A tryptophan on a β-strand offers its broad ring at the binding site of bacterial 7-carboxy-7-deazaguanine synthase, a surface that also includes alanines, arginines and hydrophobic loop residues. Here a 74-residue minibinder is mutated against that site, each candidate being made from the current lead. Every structure and binding effect described is predicted by computation rather than measured.

Target sequence: MTARSPSARASASTRPRRRSTTGTRASSSTCCDSSLTTTPDRRLPVAPVAALPARQRLRINEIFYSIQGESTFAGRPCVLVRLTGCQMRCTWCDTEYSFYEGAWMRVDDVIERVLSYDCPLAEVTGGEPLLQPGVHTLMSGLCDQGLEVLLETGGGLDISGVDPRVRRIVDLKCPASGEVSNNHWPNLLDLRATDEVKLVVQDRDDYEWAREAIREHRIDRRCAVHLSPVWDALEPAQLASWVLEDGLPVRVSLQLHKALWGGEARGV

Starting binder: QDFSKLFAGNDEAFEAFLELYLPEYAEFFSAEDAAEDFAEYVNFNNPKQLKLFRKYMKKYYPDYDIDAFVAEKQ

A model of the two together, with the target as the first chain:
Amino acid sequence: MTARSPSARASASTRPRRRSTTGTRASSSTCCDSSLTTTPDRRLPVAPVAALPARQRLRINEIFYSIQGESTFAGRPCVLVRLTGCQMRCTWCDTEYSFYEGAWMRVDDVIERVLSYDCPLAEVTGGEPLLQPGVHTLMSGLCDQGLEVLLETGGGLDISGVDPRVRRIVDLKCPASGEVSNNHWPNLLDLRATDEVKLVVQDRDDYEWAREAIREHRIDRRCAVHLSPVWDALEPAQLASWVLEDGLPVRVSLQLHKALWGGEARGV
Amino acid sequence: QDFSKLFAGNDEAFEAFLELYLPEYAEFFSAEDAAEDFAEYVNFNNPKQLKLFRKYMKKYYPDYDIDAFVAEKQ
């Protein structure tokens, strides 16, 4: 089984030739062939990926093999699939490049790429993966292949349609994100024991908000809860001290990949 | 599953979905095909989503009567 490339973005080489929606024929043969085949036959293309139903294609920022950095799976080798697009603009987002960058891939080709790494753990993330209907086809397909599948989602979209075999890591946005009003609170009623909730904390006000949200909704009684400090804004030791002082039943979750490769690395 | 509920009334997510998909659709599909395909993801009981759907269809298919399409679907 060949190790696949890189933290690089999805390759354009998987892209089918474009088909014109206006009926533009592949450039008609110049006069040399007035035959019944007036269209260049090499232009009868496999439909471009963009022509597939939304459930069969994905806009992919990057697919790469790394270490899972932020969950109860932290420290395990993992294939990460980062989908393009996000509806949120969290102030501390370190993956803003994934909002627009990417290439269209067939879901089947994404699955094949993930399998090429010969790794039993895959993580679907982004942006916001749930923007793309094809993400459900991807996650179920990976589960069908026997992989453990993680979904990282920003918590603004309904999670109830996600395949029950998928372990969902659901953000709950604190006020400093600028996105607290966009939390989809009904998701907390749909949590499974195999899910995880992550709250990214920038400062003391965020911590106090998170503490009260966890207590009010009894999130820790449903699944693992992580508090993660904003990189370079909140010292991990400070967050840990607050958690210990309150006896809060959470995990202090560091961004292991940033500890390994630094805060500015991409594709890790 | 019912894709018209995919965005749970999140208008920003619906707009992000349209911006993600429609530009490339416009390169490959007629307005009629695009309108039919995207109708599956539109909550026709949500006035803001309808307004966004019309806006983006007009942006990428300016000669198409999307208002007539929406009226027929309602």
């Amino acid at each position: 089984m060949t190790a696949r490339s890189p933290s690089a973005r999805a390759s354009a080489s998987t892209r089918p030739r474009r088909r014109s929606t206006t009926g533009t024929r592949a450039s008609s043969s110049t006069c040399c062939d007035s035959s019944l085949t007036t269209t260049p036959d090499r232009r009868l293309p496999v439909a471009p990926v963009a022509a597939l139903p939304a459930r069969q294609r994905l806009r992919i920022n990057e697919i790469f093999y790394s270490i899972q950095g932020e969950s109860t799976f932290a420290g395990r080798p993992c294939v990460l699939v980062r989908l393009t697009g996000c509806q949120m603009r969290c102030t501390w987002c370190d993956t803003e490049y994934s909002f627009y960058e990417g290439a269209w891939m067939r879901v089947d080709d994404v699955i094949e790429r993930v399998l090429s790494y010969d790794c039993p753990l895959a993580e679907v993330t982004g942006g916001e993966p749930l923007l793309q209907p094809g993400v459900h086809t991807l996650m179920s397909g990976l589960c069908d292949q026997g992989l453990e599948v993680l979904l990282e989602t920003g918590g603004g979209l309904d999670i109830s349609g996600v395949d029950p075999r998928v372990r969902r890591i659901v953000d709950l946005k604190c006020p400093a994100s600028g996105e607290v009003s966009n939390n989809h609170w009904p998701n907390l009623l749909d949590l499974r024991a195999t899910d995880e909730v992550k709250l990214v904390v920038q400062d003391r006000d965020d911590y106090e908000w998170a503490r009260e949200a966890i207590r009010e909704h009894r999130i820790d009684r449903r699944c693992a809860v992580h508090l993660s400090p904003v990189w370079d804004a909140l010292e991990p030791a400070q967050l840990a001290s607050w958690v210990l002082e309150d006896g809060l039943p959470v995990r202090v979750s560091l961004q292991l990949h940033k500890a390994l490769w630094g805060g500015e690395a991409r594709g890790v | 599953q019912d894709f018209s509920k995919l965005f749970a009334g999140n208008d920003e997510a619906f707009e992000a979905f349209l911006e993600l998909y429609l530009p490339e659709y416009a390169e490959f599909f007629s307005a009629e095909d695009a309108a039919e395909d995207f109708a599956e993801y539109v909550n026709f009981n949500n006035p803001k989503q309808l307004k966004l759907f019309r806006k983006y269809m007009k942006k990428y298919y300016p000669d198409y009567d999307i208002d007539a399409f929406v009226a027929e679907k309602q």

At the start, the binder's first helix lays L20, Y21 and E24 against that tryptophan, target W104, and F17 against target P133. The loop before this helix reaches target L131 and L157, while the second helix meets target A54, R55 and P133.

## Candidate 1

Three first-helix mutations, A to T at position 13, Y to K at position 25 and F to L at position 28, together give much lower predicted affinity. In the starting binder, A13 sits against target Q87 and L157, Y25 grazes the target, and F28 meets target R18, R19, P48 and A50. The mutant cannot be placed reliably, and no single mutation can be blamed.

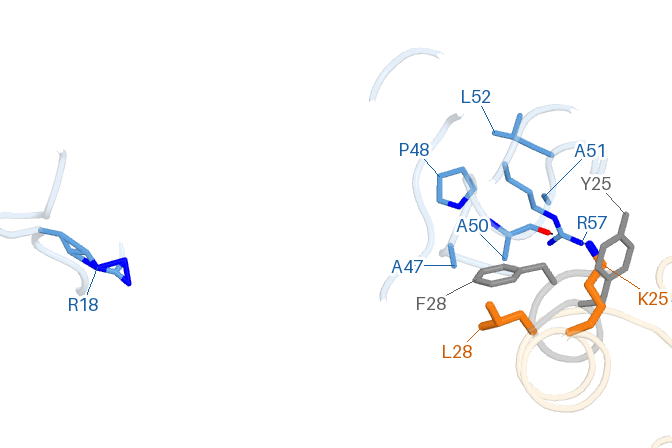
F to L at position 28 and Y to K at position 25 near target R18, A50 and R57, with old side chains gray, new ones orange and target residues blue. The close-ups each come from a single predicted structure, whose polar contacts are dashed; the description keeps to bonds found in a majority of the models.

## Candidate 2

L to M at position 20 is predicted to boost binding, and this becomes the current lead. The methionine keeps the leucine's contacts with target W104 and Q132 but leaves target R59. As the binder shifts, its Y21 gains a hydrogen bond to target Q132 and its F28 loses target A50. A flexible, unbranched side chain may let the helix settle more comfortably beside the tryptophan.

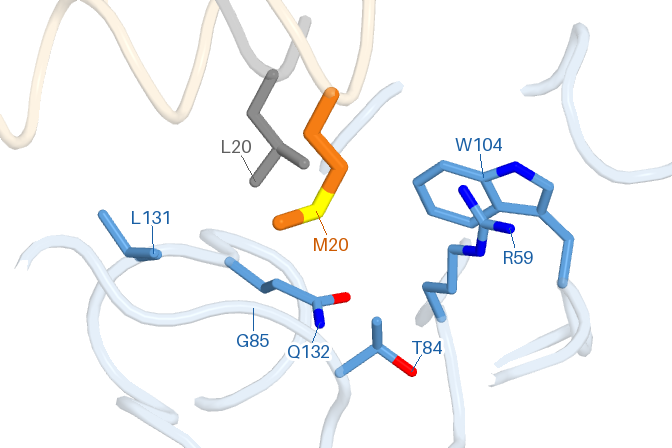
L to M at position 20, with target R59, W104 and Q132.

## Candidate 3

With E to D at position 40, predicted affinity is lower. The second-helix glutamate forms a salt bridge with target R55, whereas the aspartate holds no lasting contact and the binder shifts. The charge is the same, so the shorter reach is the likely cause.

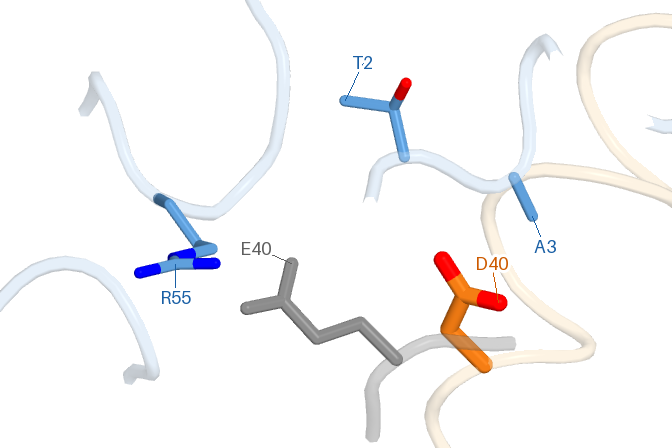
E to D at position 40, near target R55.

## Candidate 4

Combining F to D at position 7, A to S at position 8 and E to F at position 32 is predicted to diminish binding sharply. Beforehand, binder F7 rests on target L131, A8 brushes target H184, and E32 has no stable partner. No dependable bound structure emerges afterward. Putting a charge against leucine is a plausible cost, but this candidate does not isolate it.

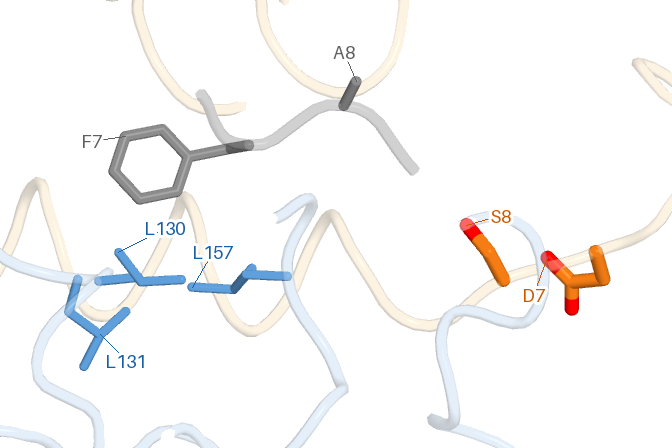
F to D at position 7 and A to S at position 8, overlaid on the earlier pose beside target L130, L131 and L157.

## Candidate 5

F to Y at position 3, E to K at position 12 and E to D at position 40 raise predicted affinity, and all three pass into the current lead. The ring at binder position 3 stays on target R55. Binder positions 12 and 40 lose their salt bridges, to target R4 and R55 respectively, while the binder moves and its F28 regains target A50. Since the aspartate is unfavorable alone, the gain probably comes from the other mutations or the combination.

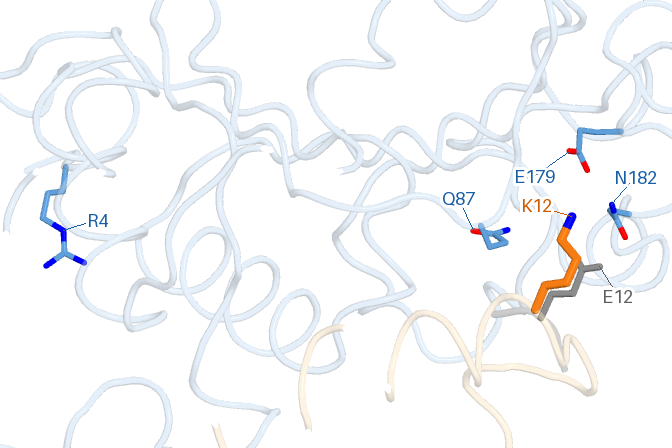
E to K at position 12, with target R4, Q87, E179 and N182.

## Candidate 6

Predicted affinity falls steeply with A to V at position 13. The binder's alanine fits against target Q87 and L157, and the valine variant has no reliable placement. Valine's branched side chain may crowd this spot or strain the helix, as might the similarly shaped threonine of candidate 1.

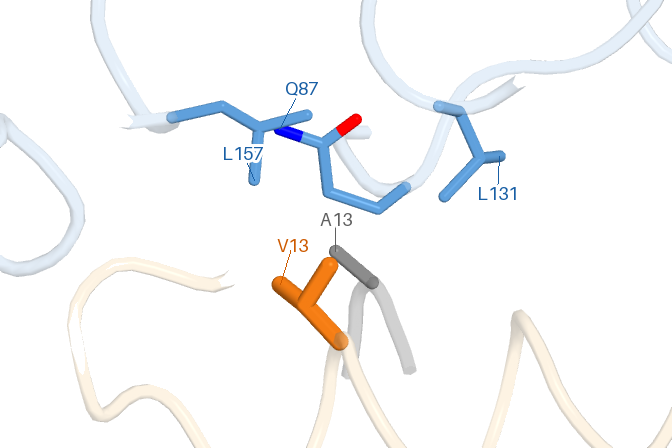
A to V at position 13, among target Q87, L131 and L157.

## Candidate 7

F to W at position 17 makes predicted affinity much lower. Phenylalanine lies against target P133, but tryptophan only skims that proline and target L131. The binder shifts and its Y21 also loses the proline, which suggests that the larger ring does not fit.

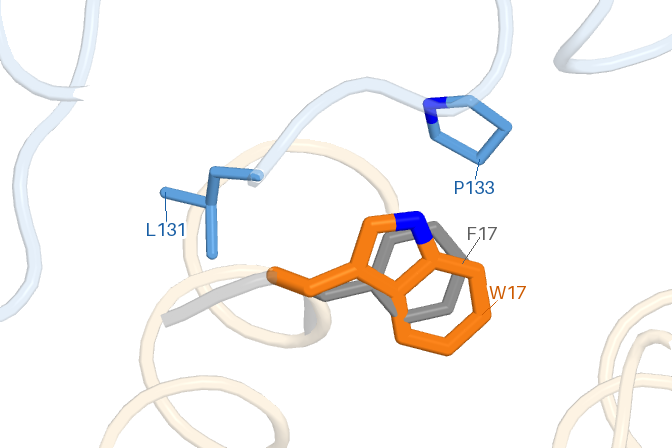
F to W at position 17 near target L131 and P133, with the old binder overlaid on the new pose.

## Candidate 8

F to I at position 17 is predicted to diminish binding greatly. Isoleucine contacts target L131 instead of P133. The shifted binder gains contacts, including a salt bridge from its E24 to target R59, but its L6, A13 and Y21 lose target P133, L157 and A54, respectively. Hydrophobicity alone seems insufficient here: the size and flat face of phenylalanine probably matter.

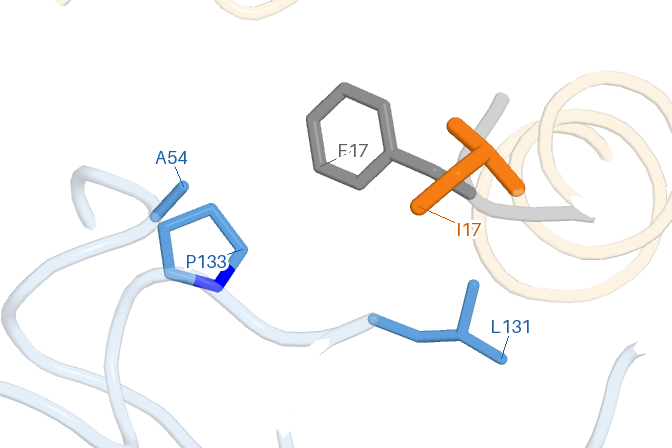
F to I at position 17, with target A54, L131 and P133.

## Candidate 9

After F to R at position 7, predicted affinity is far lower. This loop position trades packing against target L131 for a hydrogen bond to its backbone, and binder K12 picks up target Q87. These additions apparently cannot repay the loss of a ring covering a nonpolar patch.

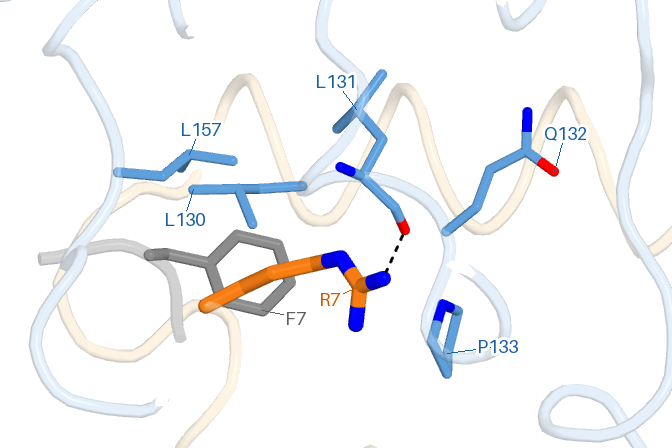
F to R at position 7, beside target L131 and L157.

## Candidate 10

N to D at position 46 gives higher predicted affinity and joins the current lead. Neither residue makes a lasting target contact from this loop. Elsewhere, binder Q1, K12 and F28 gain contacts with target G161, Q87 and A51, respectively. The contacts do not reveal how the mutation brings this about.

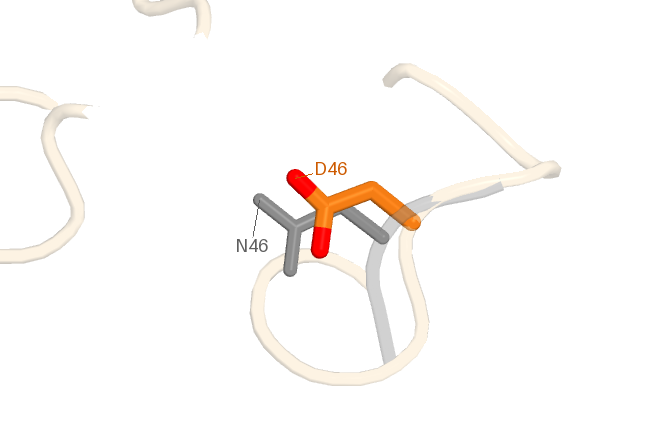
N to D at position 46, with no target residue close enough to draw.

## Candidate 11

Together, K to N at position 12, F to W at position 29 and Y to I at position 41 lower predicted affinity. Binder W29 keeps target A51, adds a hydrogen bond to its backbone and reaches target P53. However, binder N12 only brushes target Q87, and binder I41 gives up the tyrosine's close fit against target A54, R55 and P133. The losses may outweigh the gains, though the three effects cannot be separated.

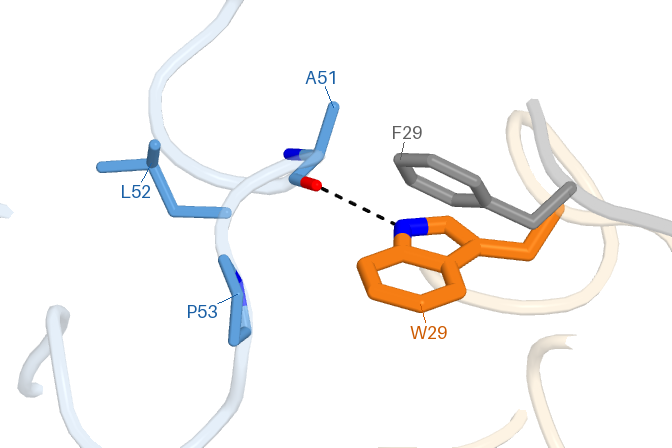
F to W at position 29, with target A51, L52 and P53.

## Candidate 12

L to T at position 6 is predicted to boost binding and is carried into the current lead. The leucine touches target P133, whereas the threonine lies against target L157 and forms a backbone-to-backbone hydrogen bond with target D158. Binder Y3 gains target H136 and G161, and binder K5 gains target D158, although some first-helix contacts lapse. The smaller residue may let the binder's loop lie closer along the target's.

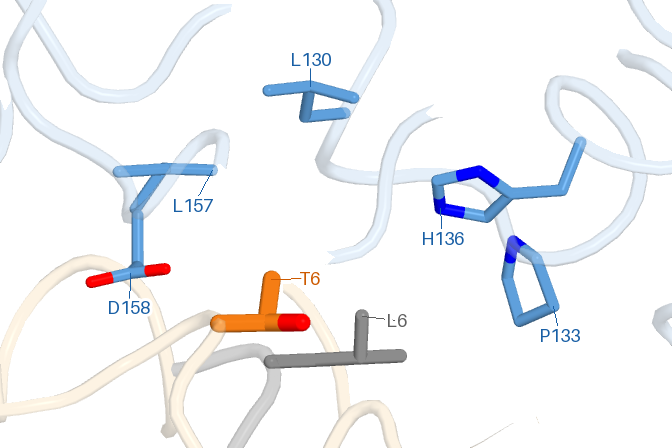
L to T at position 6, with target P133, H136, L157 and D158.

## Candidate 13

A large drop in predicted affinity follows E to K at position 27. The first-helix glutamate lightly touches target R18, while the lysine finds no steady partner. The binder shifts, and its Y25 loses both packing and a hydrogen bond with target A54. Reversing a charge near arginine may turn attraction into repulsion, even where direct contact is slight.

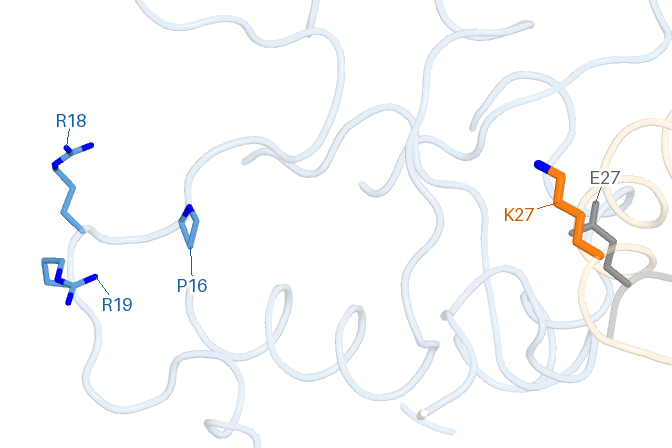
E to K at position 27, near target P16, R18 and R19.

## Candidate 14

D to P at position 37 leaves predicted affinity much lower. Locally, only a glancing contact with target P53 disappears. But the binder moves, and despite new first-helix contacts, its Y3 and K5 lose target H136, G161 and D158. Proline lacks the backbone hydrogen used in helical hydrogen bonds, so it may distort the second helix.

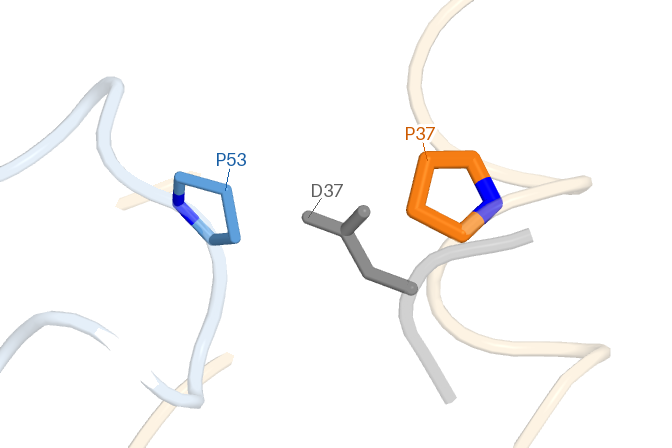
D to P at position 37, beside target P53.

## Candidate 15

With Y to L at position 3, predicted affinity is essentially unchanged, and the current lead keeps its tyrosine. Leucine retains target H136 and G161 but not R55, suggesting that an aromatic ring is dispensable here.

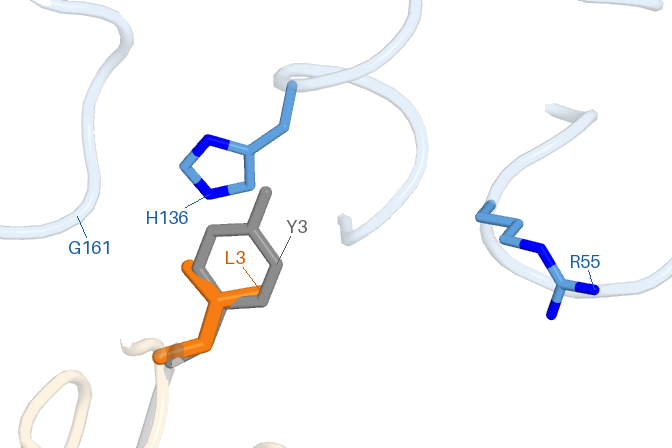
Y to L at position 3, with target R55, H136 and G161.

## Candidate 16

K to T at position 12, E to L at position 27 and F to M at position 28 are jointly predicted to diminish binding severely. The first two give up faint contacts with target Q87 and R18, while methionine preserves the phenylalanine's contacts with target A50 and A51. Binder Y21, E24 and F38 lose packing against target R57, A50 and A54, respectively. Removing the negative charge at position 27 could contribute, as in candidate 13, but is not tested alone here.

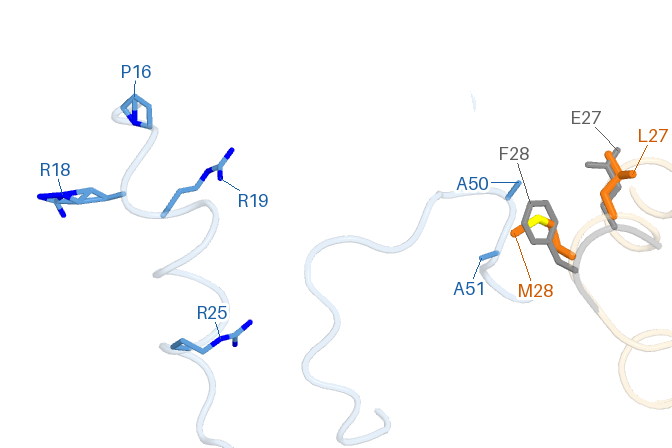
F to M at position 28 and E to L at position 27, near target R18, R19, A50 and A51.

## Candidate 17

For M to Q at position 20, predicted affinity is far lower. Methionine nestles against target W104 and Q132, but glutamine only grazes the tryptophan. Binder N10 also loses its hydrogen bond to target G156, and binder F38 leaves target A54. The side chains are similar in length, so the polar amide is the likely problem.

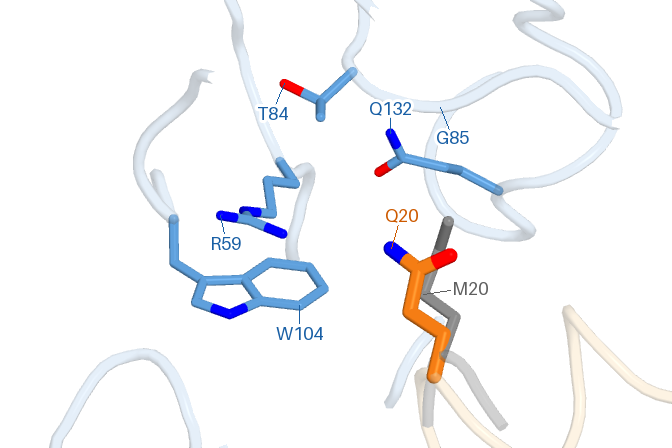
M to Q at position 20, with target W104 and Q132.

## The resulting binder

Candidate 12 is the best design overall, with much higher predicted affinity than the start. It carries F to Y at position 3, L to T at position 6, E to K at position 12, L to M at position 20, E to D at position 40 and N to D at position 46.

Final binder: QDYSKTFAGNDKAFEAFLEMYLPEYAEFFSAEDAAEDFADYVNFNDPKQLKLFRKYMKKYYPDYDIDAFVAEKQ

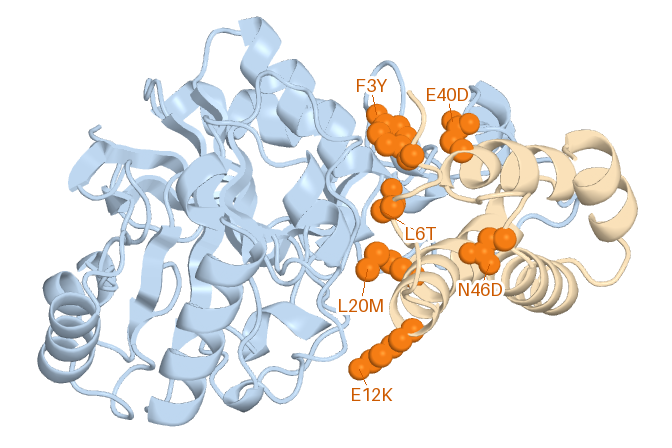
The whole final complex, with the target pale blue, the binder pale orange and side chains that differ from the start as orange spheres.

## What this target wants

The predictions favor a closely fitted nonpolar face on the binder: phenylalanine at position 7 against target L131 and L157, a small alanine at 13 by target Q87, phenylalanine at 17 on target P133, and methionine at 20 against target W104. They also favor threonine at 6, whose backbone pairs with target D158, while position 3 accepts tyrosine or leucine. Acidic residues are preferred at binder positions 27 and 46 despite little or no direct contact.

In the modelled complex, binder N10 hydrogen-bonds to target G156, and binder Y21 and E24 engage target W104 and R57. Aromatic residues at binder positions 25, 28, 29, 38 and 41 cover target A50 to A54 and P133. None of these positions is mutated alone, so their requirements are less certain.

The predictions argue against a charge at binder position 7, branching at 13, a larger ring or branched chain at 17, a polar amide at 20, a positive charge at 27 and proline at 37.